# Reading side-chain substitutions in a minibinder for an acetolactate synthase small subunit domain

A methionine projects from a helix at this binding site, which also takes in nearby isoleucines, several charged residues and a stretch of β-sheet. The target is the acetolactate synthase small subunit C-terminal domain-containing protein from Bacteroidales bacterium Barb6, and the binder is a helical miniprotein of 77 residues.

Target sequence: MDDELIHQELALYKLATDKIMEHGSIEYLIRKYNIRVLEVSNDCVVFLKAGHYAETQGLFNELAEKIGVLQFIRSGRIAITKSKVERLSDMLAQREEMKQEQL

Starting binder: SEKARVRAAKKQGRKALRQYRREARRIGASRKAKRLIRKFKRLIKGAKTDKGAARVKRANDAVLIQLLKDVRAKQNQ

Folding the sequences together gives this model.
Amino acid sequence: MDDELIHQELALYKLATDKIMEHGSIEYLIRKYNIRVLEVSNDCVVFLKAGHYAETQGLFNELAEKIGVLQFIRSGRIAITKSKVERLSDMLAQREEMKQEQL
Amino acid sequence: SEKARVRAAKKQGRKALRQYRREARRIGASRKAKRLIRKFKRLIKGAKTDKGAARVKRANDAVLIQLLKDVRAKQNQ
Repeated sequence: MDDELIHQELALYKLATDKIMEHGSIEYLIRKYNIRVLEVSNDCVVFLKAGHYAETQGLFNELAEKIGVLQFIRSGRIAITKSKVERLSDMLAQREEMKQEQL
Repeated sequence: SEKARVRAAKKQGRKALRQYRREARRIGASRKAKRLIRKFKRLIKGAKTDKGAARVKRANDAVLIQLLKDVRAKQNQ
């Protein structure tokens, strides 16, 4: 099933602005983790990351260890099929039909 | 002492300045960020009092904020 799907989640990370440089390099952090800067204020910065659970969790672990994380929010998984099948329900129906034909 | 506090502020400022110059090159910083970095350098050199050290701190914060805004702006292009 998972080989037939493309899936992602969105995660938001709120950090204290004055702690950002404790990671070392802003450019390196952004490039390595492919994050977007959504908001910048005197008090906090908000990063956005799209990815798989392991990727969004890995970034959280890195930021929590080196900078601290004030807030971490996840969207939950979204998915779309890899094939030309237009709907997930149609793909599941095709798989069920194939199982019955094996008999 | 005031002298010790000012020396510490200048040392921290010089360390941050080196990092910001590298970050500015890597990011492709705006003209505003470059102006703020020059101001930060000048304030570090001229700091001799607690008031000078406070100006160094505020300039440090201003550079960081502007570099982050520059990244956001480039990502939105």

All structures and binding effects described here are computational estimates that await testing at the bench.

At the start, binder helix 1 meets the target between M21 and E27. Binder helix 3 lays L64, L68 and V71 against nonpolar target residues, including M21, I26, I30 and V40, and ends in polar contacts with the sheet. Each mutant is made from and compared with the reference, meaning the best design so far.

## E23M

Replacing E23 with methionine in binder helix 1 leaves predicted binding essentially unchanged. The glutamate hydrogen-bonds to target S25 and the backbone of I26 and E27, whereas methionine simply rests against E27. Elsewhere, binder Q19 and D61 pick up target G24 and M21, while binder L68 and V71 lose target I26 and I30. These changes may offset one another, and the glutamate's hydrogen bonds appear replaceable. The starting design remains the reference.

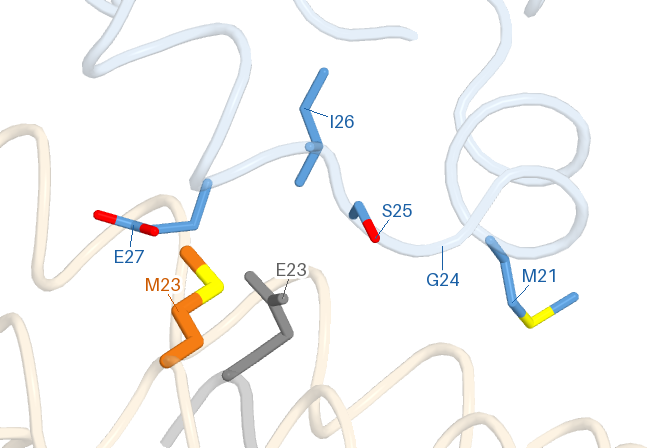
E23M, with the old side chain in gray, the new one in orange, and target residues including S25, I26 and E27 in blue. Each close-up shows one of several predicted models, with close polar atoms joined by dashes; some don't hold up in repeat predictions, and the text doesn't count them.

## E23A

With E23A, predicted binding is reduced. Alanine has neither the reach nor the carboxylate to reproduce glutamate's contacts with target S25, I26 and E27, and the mutant cannot be placed reliably on the target. Since methionine is tolerated, lost bulk is a likelier cause than lost hydrogen bonds alone.

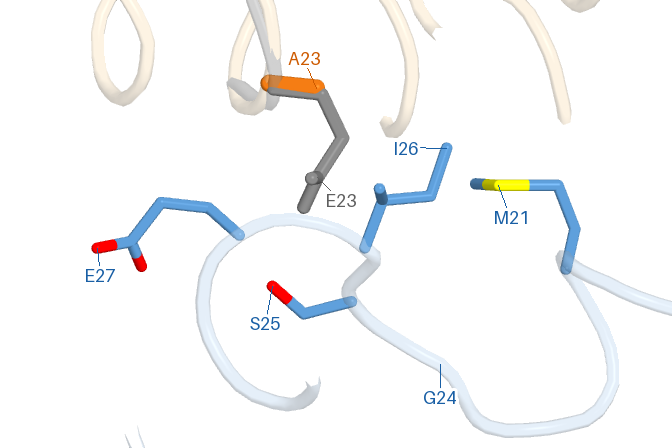
E23A, overlaid on the earlier design's pose, beside target S25, I26 and E27.

## E23R

The calculation disfavors E23R. No dependable binding geometry emerges, so any explanation is an inference. Arginine has ample length, but it puts a positively charged hydrogen-bond donor where glutamate accepts bonds from the target backbone at I26 and E27.

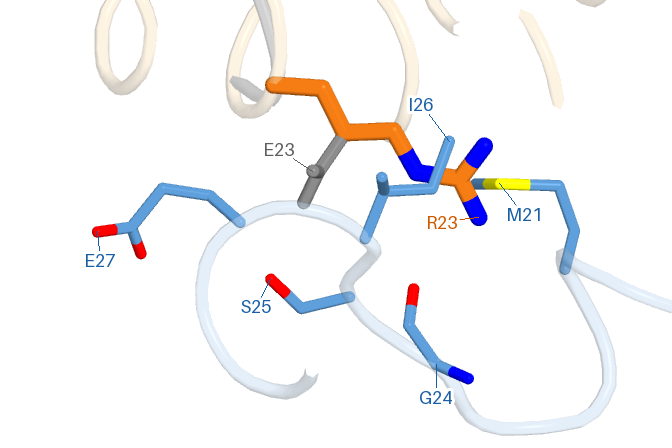
E23R, superimposed on the earlier design's pose, near target S25, I26 and E27.

## L68Y

In binder helix 3, L68Y brings a predicted loss. Leucine sits against target I26 and V40, bridging helix and sheet, while the tyrosine mutant has no well-defined placement. A larger, rigid ring with a polar tip may fit this nonpolar space poorly, and leucine stays.

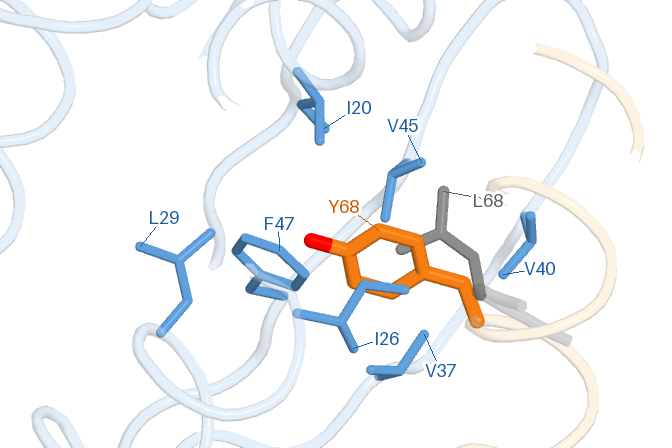
L68Y among target residues including I20, I26, V40, V45 and F47.

## L64F+K69R

Together, L64F+K69R in helix 3 make little difference to predicted affinity. Phenylalanine keeps leucine's contacts with target T17, M21 and I26 and also reaches I20. Arginine lies against target V40, as lysine does, and adds a hydrogen bond to its backbone. Binder R72 gains a bond to the backbone of target L38, while binder V71 loses target V37. The added contacts bring no net benefit, and neither substitution is kept.

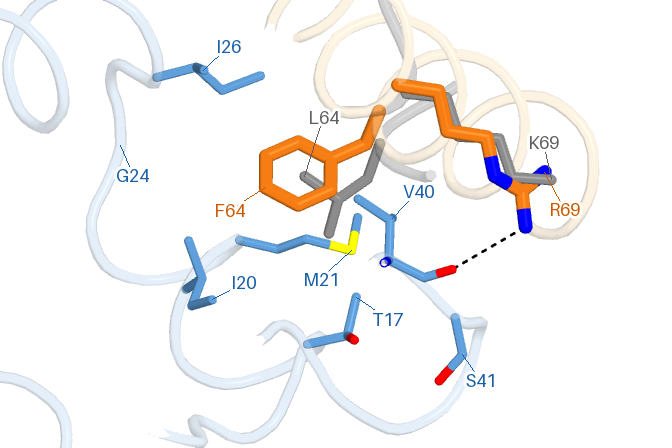
L64F+K69R with target T17, I20, M21, I26 and V40.

## E23K

The E23K mutant underperforms in silico. Its position on the target is uncertain, so no new contacts can be set against glutamate's bonds to target S25, I26 and E27. Lysine resembles the tolerated methionine in length but shares arginine's charge, which suggests that positive charge is unwelcome here.

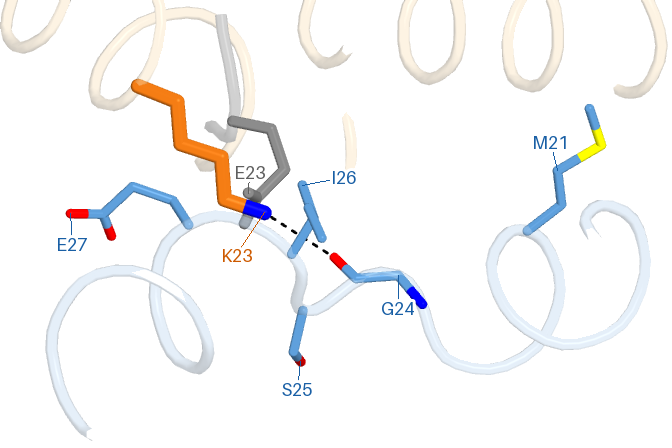
E23K alongside target S25, I26 and E27.

## R26K

Predicted affinity increases with R26K in binder helix 1. Arginine hydrogen-bonds to target S25 and leans on E27, and lysine retains only the E27 contact. Both offer a positive charge near an acidic residue, so the contacts do not explain the gain. This mutant becomes the reference.

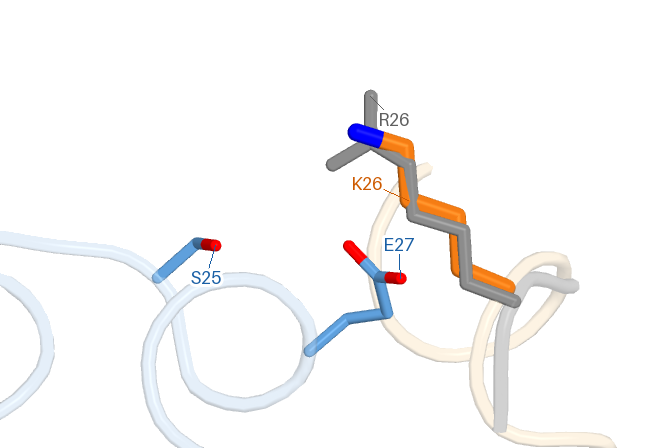
R26K next to target S25 and E27.

## L64Q

Predicted affinity decreases with L64Q. In the current reference, this helix 3 leucine touches target T17 and M21. Glutamine keeps both contacts and hydrogen-bonds to the backbone of each, while binder Q19 gains a bond to the backbone of target G24. Burying an amide means stripping away its water, and the new bonds may not repay that cost at a position that seems to prefer a largely nonpolar side chain.

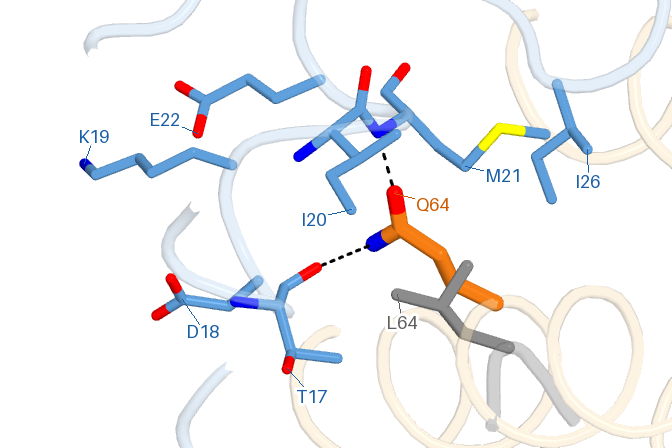
L64Q facing target residues including T17, I20 and M21.

## Q19M

In helix 1, Q19M is disfavored by the calculation. Glutamine rests on target M21, and methionine contacts both M21 and G24. That wider packing does not account for the loss, although a polar side chain may be better suited to the edge of the target loop. Glutamine is retained.

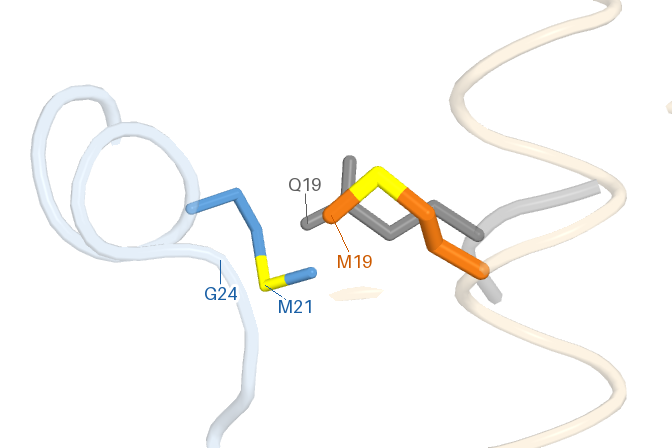
Q19M with target M21 and G24.

## I27V

Shortening binder I27 to valine reduces predicted binding. Either side chain at this helix 1 position only grazes target E27, and the one contact gained is between binder L68 and target V45. The interface offers no clear explanation; the missing methyl group might matter to the binder's own packing.

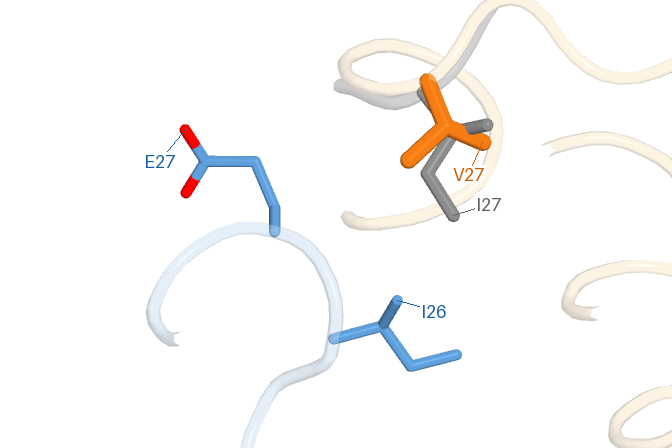
Binder substitution I27V near target I26 and E27.

## I65V

Predicted binding is about the same with I65V in helix 3. Isoleucine sits against target N42, whereas valine merely brushes T17, V40, S41 and N42. The N42 contact from this position apparently contributes little, and the reference still carries only R26K.

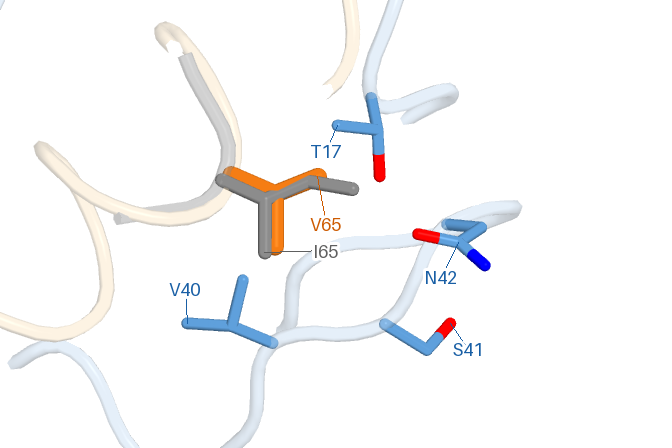
I65V beside target T17, V40, S41 and N42.

## D61K

The charge reversal D61K in helix 3 yields a predicted gain. Aspartate has no consistent contact with the target. Lysine forms a salt bridge with target D18, hydrogen-bonds to the backbone of N42, and lies along T17, M21 and N42. Both parts of the side chain plausibly help, with the hydrocarbon stem providing packing and the charged tip complementing an acid that aspartate could repel.

Nearby contacts also shift. Target M21 now meets binder K57 and N60 in place of Q19 and Y20, and binder L64 trades target T17 for I20. The reference becomes R26K+D61K.

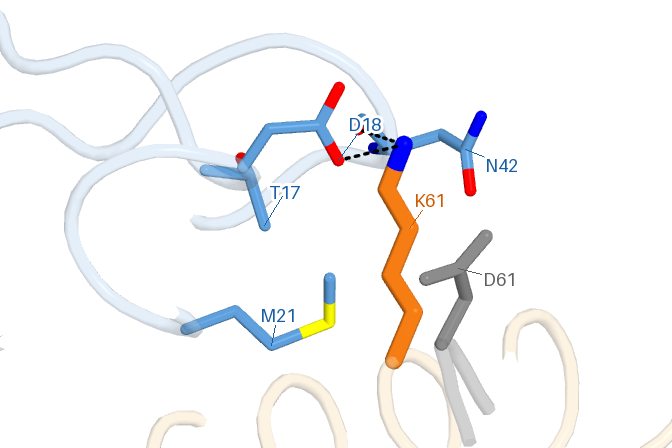
D61K with target T17, D18, M21 and N42.

## Q19N

Q19N has no appreciable effect on predicted affinity. In this reference, binder Q19 touches and hydrogen-bonds to target S25, while the shorter asparagine only skims G24 and S25. That bond therefore seems dispensable. Polarity may matter more than reach here, although the methionine comparison comes from an earlier reference. Q19 stays.

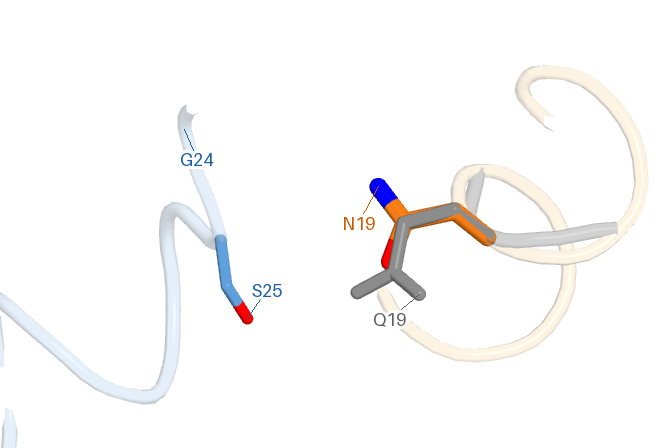
Q19N near target G24 and S25.

## L64Y

The L64Y mutant performs on a par with the reference in silico. Tyrosine preserves leucine's packing against target I20 and M21, extends to I26, and hydrogen-bonds to the I20 backbone. Binder E23 and I65 gain contacts with target I26 and N42, but binder K57 and N60 lose target M21. The position seems to have room for a ring without profiting from it, and leucine remains.

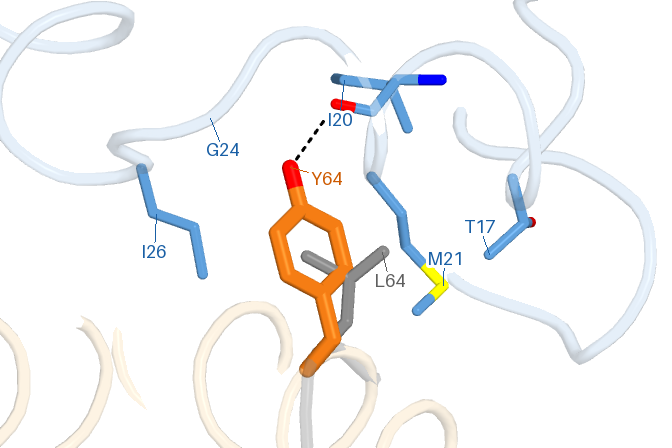
L64Y among target residues including I20, M21 and I26.

## E23Y+N60Y

With E23Y+N60Y, predicted binding is effectively unchanged. In helix 1, Y23 lies against target I26 and E27, giving up glutamate's hydrogen bonds to S25 and the I26 backbone. In helix 3, Y60 keeps asparagine's contact with target M21 and adds a bond to its backbone. Binder I65 also gains target N42. The outcome is consistent with position 23 accepting large neutral residues, but one substitution could be masking the other. Neither is carried forward.

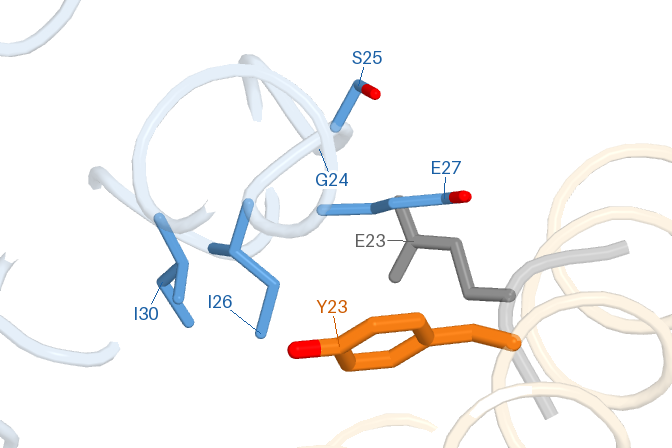
E23Y with target S25, I26, E27 and I30.

## K57R+D70E

Predicted binding is improved by K57R+D70E in helix 3. Where lysine only touches target M21, arginine rests on M21 and E22 and forms salt bridges with D18 and E22. Binder position 70 makes no persistent target contact as either acid. In helix 1, binder R22 gains a salt bridge to target E27, and binder E23 gains one to target R31 along with packing against I26. Binder V71 loses target V37.

Arginine's broad charged group is well suited to spanning neighboring acids, which makes it a plausible contributor, but neither substitution is tested alone. Both enter the reference.

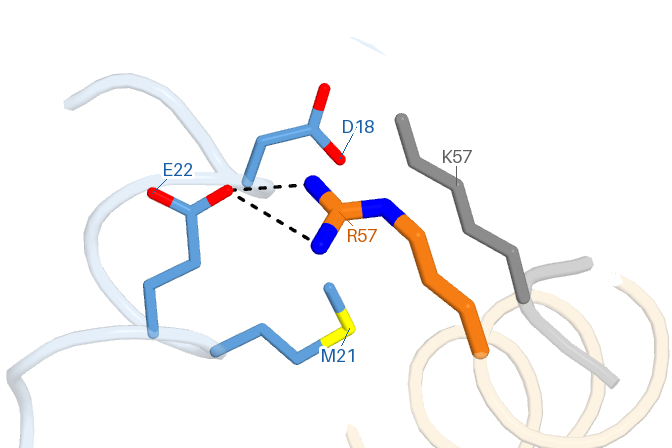
K57R beside target D18, M21 and E22.

## R26K+K57R+D61K+D70E

The best design overall combines R26K+K57R+D61K+D70E. It outperforms the starting binder in silico by a large margin, and its interface is modelled with confidence.

Final binder: SEKARVRAAKKQGRKALRQYRREARKIGASRKAKRLIRKFKRLIKGAKTDKGAARVRRANKAVLIQLLKEVRAKQNQ

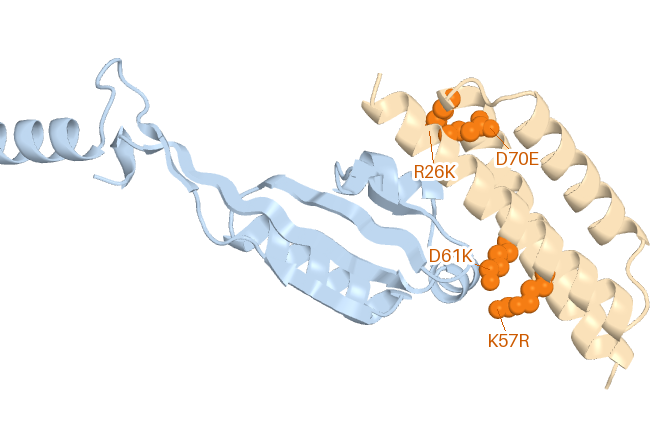
The whole final complex, with the target in pale blue, the binder in pale orange, and side chains that differ from the start as orange spheres.

## What this target wants from a binder

The predictions favor a nonpolar center on binder helix 3, where L64, I65, L67, L68 and V71 cover target I20, M21, I26, I30, V40 and V45. Leucine is preferred to tyrosine at binder position 68, while position 64 tolerates aromatic rings but disfavors glutamine. Further along, binder R72 pairs with target E39, and binder Q75 and N76 hydrogen-bond around target R36, although no substitution tests these residues.

Beside this center, the calculations favor long, positive side chains that cross target M21 and reach the acids D18 and E22. The evidence is clearest for lysine at binder position 61; arginine at 57 is supported only together with D70E.

On binder helix 1, the predicted preferences are lysine over arginine at 26, isoleucine over valine at 27, and an amide over methionine at 19. Position 23 accepts glutamate or a sizeable neutral residue, and the predictions argue against alanine or a positive charge there.